# Interface edits to a nanobody against a family 2 glycosyl transferase

The target is a family 2 glycosyl transferase from Hyphomicrobiales.

Target sequence: MVTFLFFTRNDSAALAHSLVPLVHDAVEGHVSEVVVADSGSTDSTADLADAAGCRMVQLPETSLRDVVAGARADWIVVLEPGARLAEGWHNAVMDHVMRPESAAACFRPARKGGWFARIFRSVAARRGPLARGLVIARAQALANLSANARSGEDLIRGLALKVLDAEIEPAPKD

Starting nanobody, numbered sequentially: EVQLVESGGGLVQAGGSLRLSCVASGITISDSQMAWYRQPPGNERDWVATIEGSVILYADSVKGRFTVSRDNAKNTLYLQMNSLEPEDTATYYCWDSNNDIWGQGTLVTVSS

Predicted starting complex, target first:
């Protein structure tokens, strides 16, 4: 089982897109918890997170280190709001975490048609460092965090990532 | 092309009921994450409910009063609104999260 971690600010619609499949995965016993680390949303992000059974924390009031230290599972999966994991992701993650290495990992981006119909705003995939997700041991995340870390990009900074045999639909741009 | 068309809005007295419809074309709504949002006059668009597969999530403000359902044969999403309050006055929008497509909205006015 893993802890999912989202970093949000005014992301209610995107968060809903990610969270609904995770409700099912939690019922199947693949998800220990979902944590939403929010940076001052004024939209429905908090309401949606609560409705989905997420644990919500406020940044910077709770430090990122404390968010990671408080994760219920030994392994954390960081996703951007709007990203989705393909079916079978839990097998790929479990195969990875059972190996003796503590390597951080990411997912393989899914190829989707439709960028043409949405090329201008709504369907282009994000390309940032977290676009492919992050799978990291809690202990490694704590060891890598600087005292002033505040974002998911700070978690992934400087890591060499193994690519897991599972697909991710990255969050759309905008 | 994906299109969503809301209907069923209107004027209703407090305590009353109304059913909104969202007819979809270009998608199969049972394969998509669909949502209802509302925009009160002069305010931002607020989340009301989300449905995908068998999972339905409701905002606390509507839980127990509103019900989302689908008719797959008609490719139509419904919002049954009961025990309406003046605070429910808003333009209601249907949203297809998978394609990021919004309908035009339908206005609901709840009078005292």
């Amino acid at each position: 089982m893993v802890t999912f971690l989202f970093f949000t600010r005014n992301d209610s619609a995107a968060l809903a897109h990610s969270l609904v499949p995770l409700v099912h995965d939690a019922v199947e016993g693949h998800v220990s918890e979902v944590v939403v680390a929010d940076s001052g949303s004024t939209d429905s992000t908090a309401d949606l997170a609560d409705a989905a059974g997420c644990r919500m924390v406020q940044l910077p009031e709770t430090s990122l280190r404390d968010v990671v230290a408080g994760a219920r599972a030994d392994w954390i999966v960081v996703l951007e709001p709007g990203a989705r994991l393909a079916e079978g992701w839990h097998n790929a993650v479990m195969d990875h975490v059972m190996r003796p290495e503590s390597a951080a990992a990411c997912f393989r981006p899914a190829r989707k048609g439709g960028w043409f119909a949405r090329i201008f705003r709504s369907v282009a995939a994000r390309r940032g460092p977290l676009a492919r997700g992050l799978v990291i041991a809690r202990a490694q995340a704590l060891a890598n965090l600087s005292a002033n870390a505040r974002s998911g990009e700070d978690l992934i900074r400087g890591l060499a990532l193994k690519v897991l045999d599972a697909e991710i639909e990255p969050a759309p741009k905008d | 092309e994906v299109q969503l068309v809301e209907s069923g809005g209107g004027l209703v007295q407090a305590g009353g009921s109304l059913r909104l419809s969202c007819v979809a074309s270009g998608i199969t709504i049972s394969d998509s994450q669909m949502a209802w949002y509302r925009q009160p006059p002069g305010n931002e668009r607020d989340w009301v409910a989300t449905i995908e597969g068998s999972v339905i999530l409701y905002a606390d403000s509507v839980k127990g009063r509103f019900t989302v359902s689908r008719d797959n044969a008609k490719n139509t999403l419904y919002l049954q609104m009961n025990s309406l309050e003046p605070e429910d006055t808003a333009t209601y929008y249907c949203w297809d999260s998978n394609n990021d497509i919004w309908g035009q909205g339908t206005l609901v006015t709840v009078s005292s």

All structures and binding outcomes described here are computed predictions, not measurements.

## Round 1: Ser97→Leu

Ser97→Leu, in CDR3, is predicted to impair binding severely. The serine hydrogen-bonds to target His17, whereas the leucine variant cannot be placed reliably on the target. Added bulk or the missing hydroxyl may be responsible, and the starting sequence remains the working design.

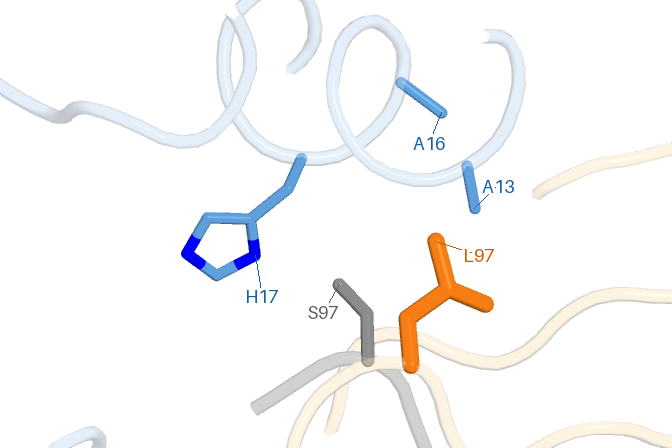
Ser97→Leu beside target Ala13, Ala16 and His17, with the old side chain gray, the new one orange and target residues blue. Throughout, dashed lines are the polar contacts of just the one model drawn; only those that persist from model to model count as bonds in the text.

## Round 2: Asn98→Phe

With Asn98→Phe, also in CDR3, predicted affinity increases. Asparagine only grazes target His17 and Arg118, while phenylalanine rests against target His17, Arg84 and Ile119. This packing apparently outweighs the loss of hydrogen bonds from binder Gln33 and Ser97 to target His17. Phe98 enters the working design.

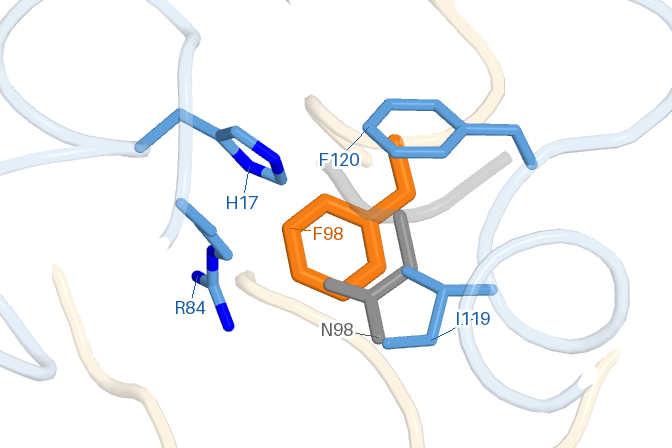
Asn98→Phe with target His17, Arg84, Ile119 and Phe120.

## Round 3: Glu52→Gln

Glu52→Gln, in CDR2, is strongly disfavored by the calculation. Glutamate lies against target Val20 and forms a salt bridge with target Arg84; with glutamine, no dependable binding mode emerges. Because the two side chains are nearly the same size, the negative charge is probably what matters. Glu52 stays.

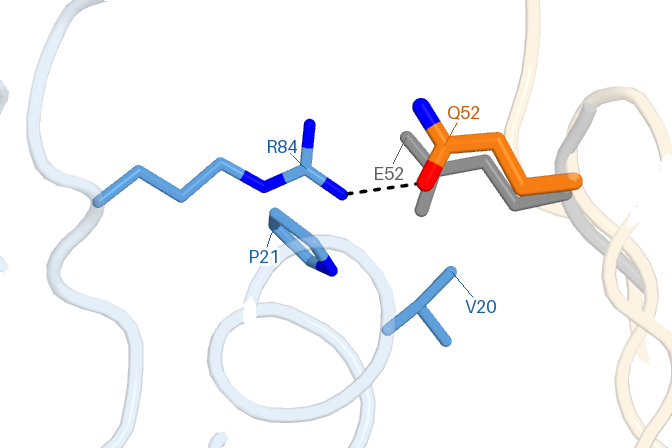
Glu52→Gln with target Val20, Pro21 and Arg84.

## Round 4: Tyr58→Val

The CDR2 edit Tyr58→Val is predicted to stabilize the complex and is carried forward. Both residues merely brush target Ala51. The only other change brings binder Asp60 near the like-charged target Asp50, as in the starting complex, so the contacts do not explain the gain.

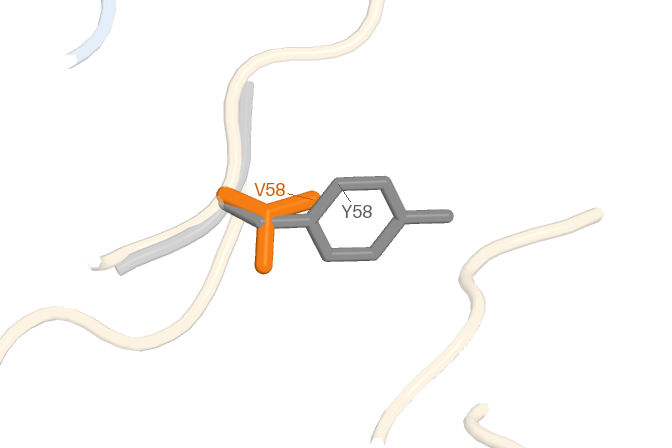
Tyr58→Val, with no target residue near enough to be drawn.

## Round 5: Phe98→Leu

Predicted affinity decreases with Phe98→Leu. Leucine meets target Trp115 in place of the ring's partners, His17, Arg84 and Ile119, and binder Trp47 gains contact with target Ser44. Hydrophobic character alone seems an inadequate substitute for a broad, flat ring, and Phe98 is retained.

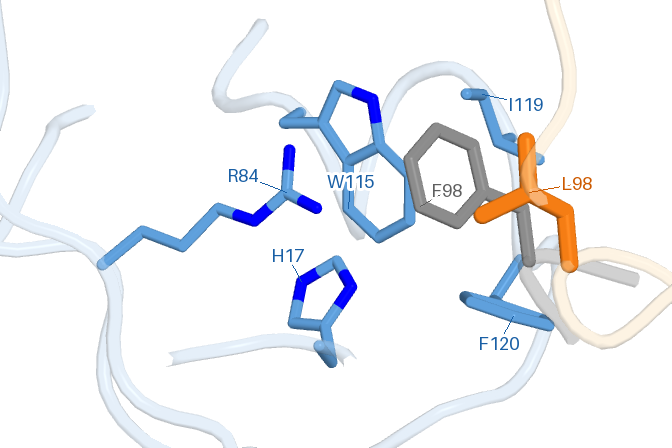
Phe98→Leu with target His17, Arg84, Trp115, Ile119 and Phe120.

## Round 6: Phe98→Asp

Phe98→Asp is predicted to destabilize the complex greatly and is discarded. The ring's packing gives way to marginal contact with target His17, Ile119 and Arg121. Despite the nearby arginines, aspartate forms no salt bridge, so it likely surrenders nonpolar surface with little in return.

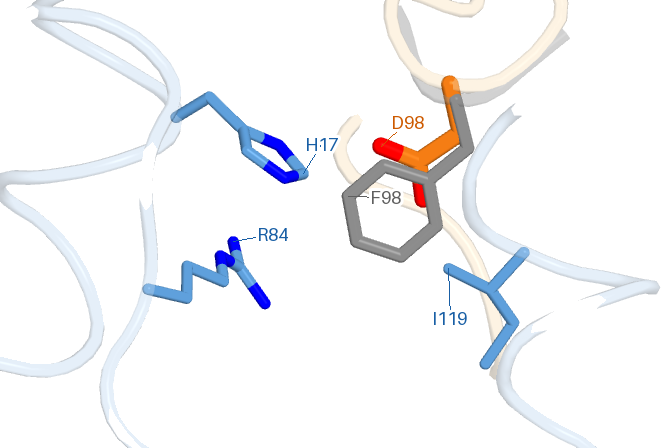
Phe98→Asp with target His17, Arg84 and Ile119.

## Round 7: Leu57→Ile

Leu57→Ile, in CDR2, sharply decreases predicted affinity. Both isomers sit against target Ala51 and Ala52, so the contacts leave the loss unexplained. Isoleucine branches at the β-carbon, closer to the backbone, and that shape may fit less well. The working design keeps leucine.

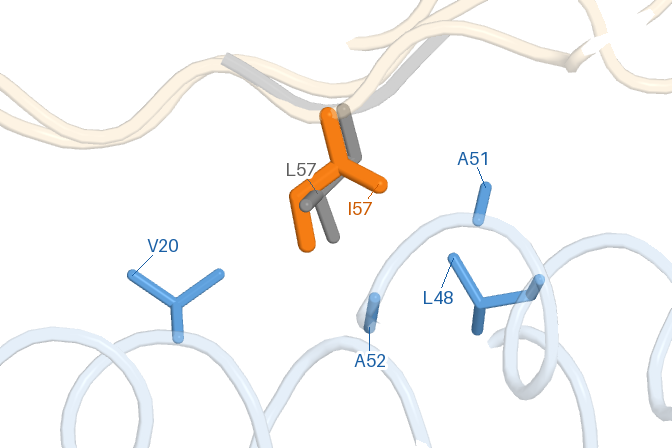
Leu57→Ile with target Val20, Leu48, Ala51 and Ala52.

## Round 8: Leu57→Pro

The calculation heavily disfavors Leu57→Pro, which is not kept. Leucine covers target Ala51 and Ala52, but the proline variant has no well-defined position on the target. Proline has less reach, lacks an amide hydrogen and restricts the backbone, any of which could disturb this part of CDR2.

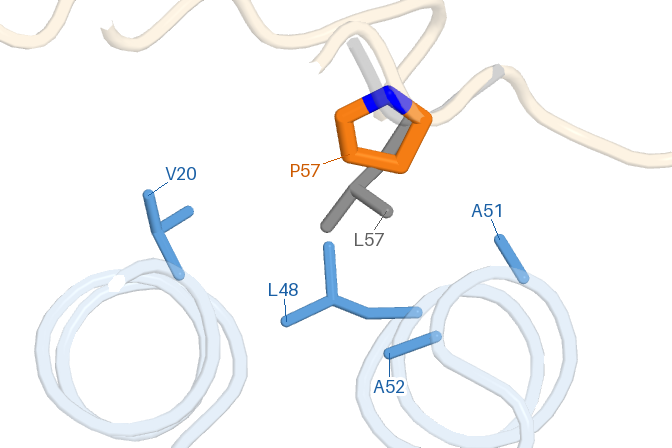
Leu57→Pro laid onto the working design's pose, with target Val20, Leu48, Ala51 and Ala52.

## Round 9: Thr50→Ile

Thr50→Ile, in CDR2, is predicted to impair binding substantially. Threonine lightly touches target Val20 and Leu48, and isoleucine adds only a glancing contact with target Ala16. Elsewhere, the hydrogen bond to target Ser44 passes from the binder's Trp47 backbone to its Asp46, binder Leu57 loses target Ala51, and binder Asp60 moves away from target Asp50. The larger residue may be shifting the interface, and Thr50 stays.

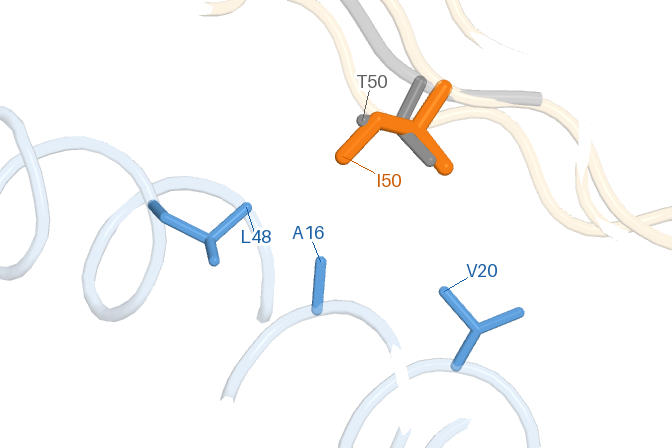
Thr50→Ile with target Ala16, Val20 and Leu48.

## Round 10: Gln33→Ile

Gln33→Ile, in CDR1, brings a large decrease in predicted affinity and is dropped. Glutamine hydrogen-bonds to the backbone of target Ala16, whereas the variant's placement is uncertain. An isoleucine side chain cannot make that bond, which plausibly contributes to the loss.

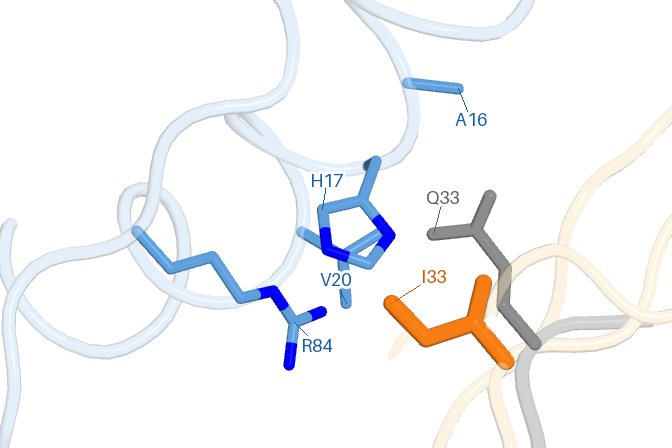
Gln33→Ile with target Ala16, His17, Val20 and Arg84.

## Round 11: Leu57→Val

Leu57→Val is predicted to destabilize the complex severely, leaving the working design unchanged. No trustworthy arrangement replaces leucine's contact with target Ala51 and Ala52. Valine is shorter and, like isoleucine, β-branched, suggesting that this position needs its bulk farther from the backbone.

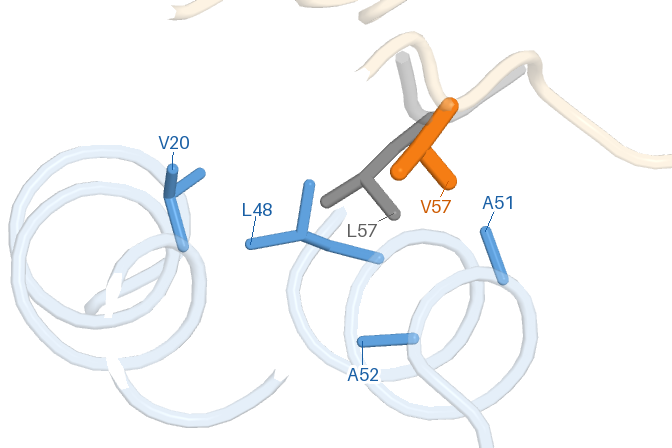
Leu57→Val laid onto the working design's pose, with target Val20, Leu48, Ala51 and Ala52.

## Round 12: Phe98→Tyr

Phe98→Tyr is disfavored by the calculation. Tyrosine preserves contact with target His17 and Ile119 but hydrogen-bonds to target Arg84 instead of packing against it, while binder Trp47 picks up target Ser44. The new bond may not repay the cost of stripping water from the hydroxyl. Phe98 remains.

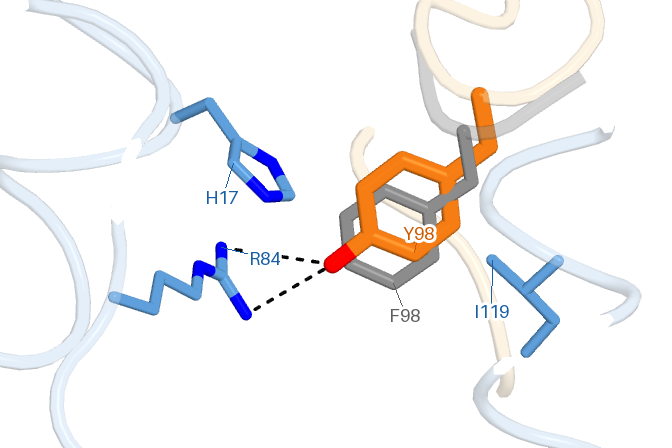
Phe98→Tyr with target His17, Arg84 and Ile119.

## Round 13: Val55→Leu

With Val55→Leu, in CDR2, predicted affinity decreases steeply. Valine nestles against target Val20 and Val23, but the leucine variant yields no convincing complex. There may be too little room on this helix for a longer side chain, and Val55 is retained.

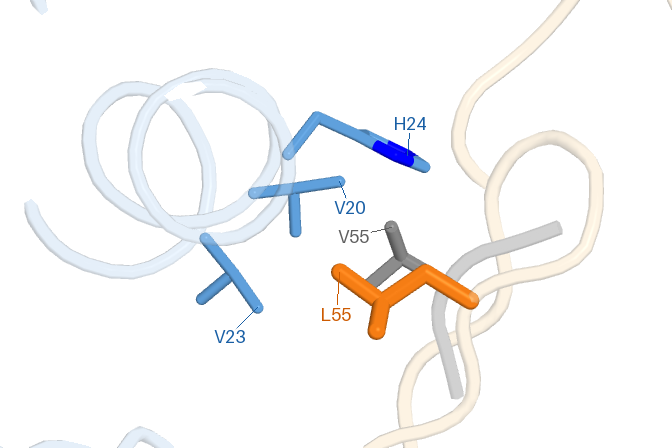
Val55→Leu with target Val20, Val23 and His24.

## Round 14: Leu57→Phe

Leu57→Phe is predicted to improve binding and joins the working design. Where leucine reaches only target Ala51 and Ala52, phenylalanine engages target Ala16, Leu19, Val23, Leu48 and Ala52. The ring appears to fill a hydrophobic groove between two helices, which likely accounts for the gain.

The surrounding contacts also adjust. Binder Gln33 moves its hydrogen bond from the backbone of target Ala16 to that of Ala13, and packs there too. Binder Tyr37 replaces the Trp47 backbone as the hydrogen-bond partner of target Ser44, and binder Phe98 no longer rests on target His17.

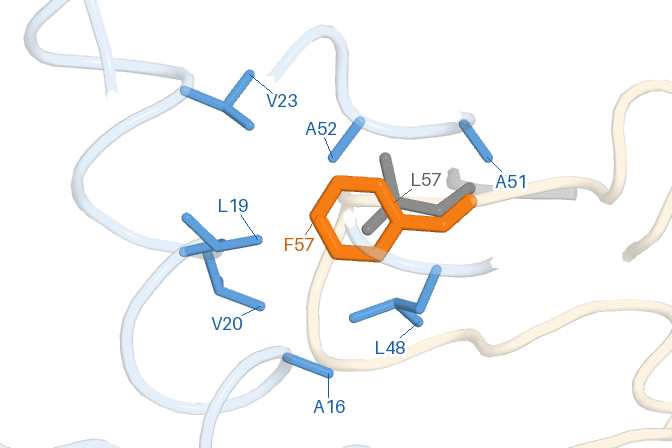
Leu57→Phe with target Ala16, Leu19, Val20, Val23, Leu48, Ala51 and Ala52.

## Round 15: Val55→Ala

Val55→Ala is predicted to impair binding and is not adopted. Alanine still meets target Val20 but falls short of Val23, and binder Phe57 loses target Ala16 and Leu48. Valine thus seems both to cover the helix and to help seat the neighboring ring.

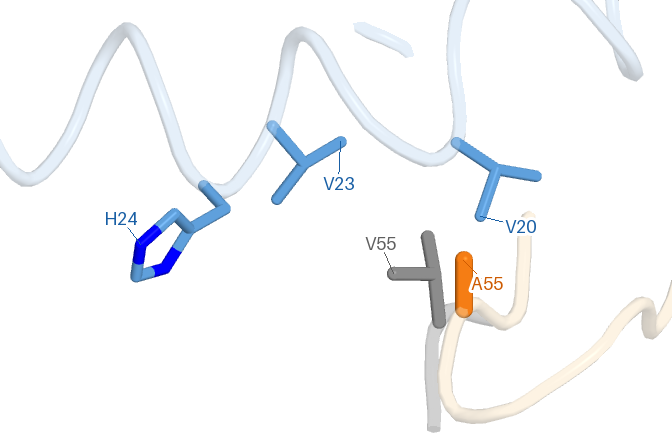
Val55→Ala with target Val20, Val23 and His24.

## Round 16: Phe57→Tyr

Phe57→Tyr decreases predicted affinity. Tyrosine keeps target Ala16, Leu48 and Ala52 and adds a hydrogen bond to the Ala16 backbone, but it gives up target Leu19 and Val23. Accommodating a polar tip probably costs more packing than the bond is worth, and Phe57 stays.

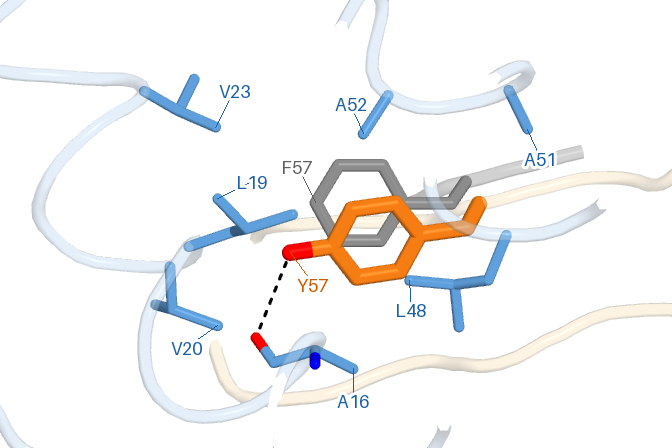
Phe57→Tyr with target Ala16, Leu19, Val20, Val23, Leu48, Ala51 and Ala52.

## Round 17: Val58→Leu

Val58→Leu leaves predicted affinity essentially unchanged. Either residue only skims target Ala51, consistent with a peripheral position that accepts both aliphatic shapes. The working design keeps Val58.

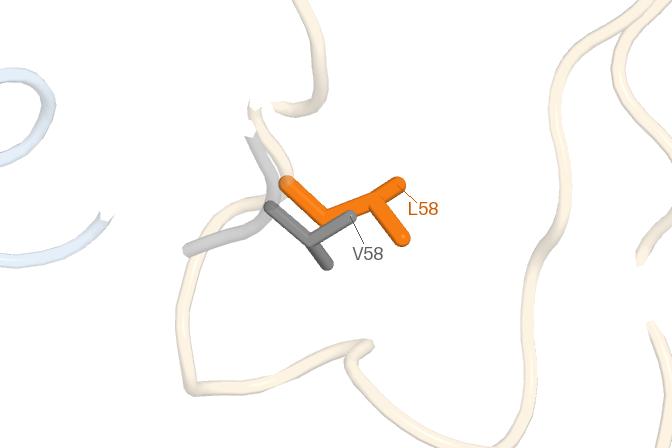
Val58→Leu, with no target residue near enough to be drawn.

## Final design: Leu57→Phe + Tyr58→Val + Asn98→Phe

The best design carries Leu57→Phe + Tyr58→Val + Asn98→Phe, and the calculation strongly favors it over the starting nanobody, with a confidently modelled interface.

Final sequence: EVQLVESGGGLVQAGGSLRLSCVASGITISDSQMAWYRQPPGNERDWVATIEGSVIFVADSVKGRFTVSRDNAKNTLYLQMNSLEPEDTATYYCWDSFNDIWGQGTLVTVSS

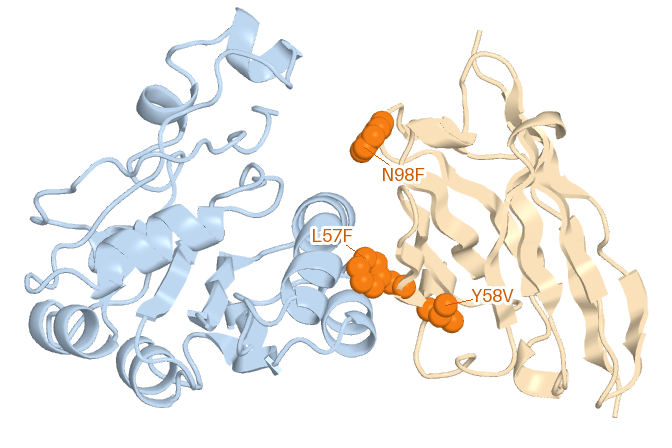
The whole final complex, with the target pale blue, the binder pale orange and side chains that differ from the start as orange spheres.

## What the predictions favor against this target

The predictions favor a binder that covers the nonpolar faces of two target helices, around Ala13 to Val23 and Asp47 to Ala52. Binder Phe57 bridges them, and Val55 beside it is preferred over both a smaller and a larger residue. Binder Trp47 lies across target Ser44, Asp47, Leu48 and Ala51, and binder Trp95 covers target Ala13, although no edit tests either tryptophan.

Polar contacts frame this patch. The calculation prefers a negative charge at binder position 52, where glutamate pairs with target Arg84 and, in the final model, hydrogen-bonds to target His17. It also prefers the backbone-bonding Gln33 to isoleucine. Phenylalanine is the best residue tried at binder position 98, although it is not among the main contacts of the final model. Position 58 accepts valine or leucine, and valine outperforms tyrosine for reasons the contacts do not reveal.

On the binder, the predictions argue against β-branched residues or proline at 57, aspartate at 98, and the bulkier aliphatic replacements tried for Thr50 and Ser97. They also disfavor trading nonpolar packing for an extra hydrogen bond: at both 57 and 98, tyrosine makes one and still fares worse than phenylalanine.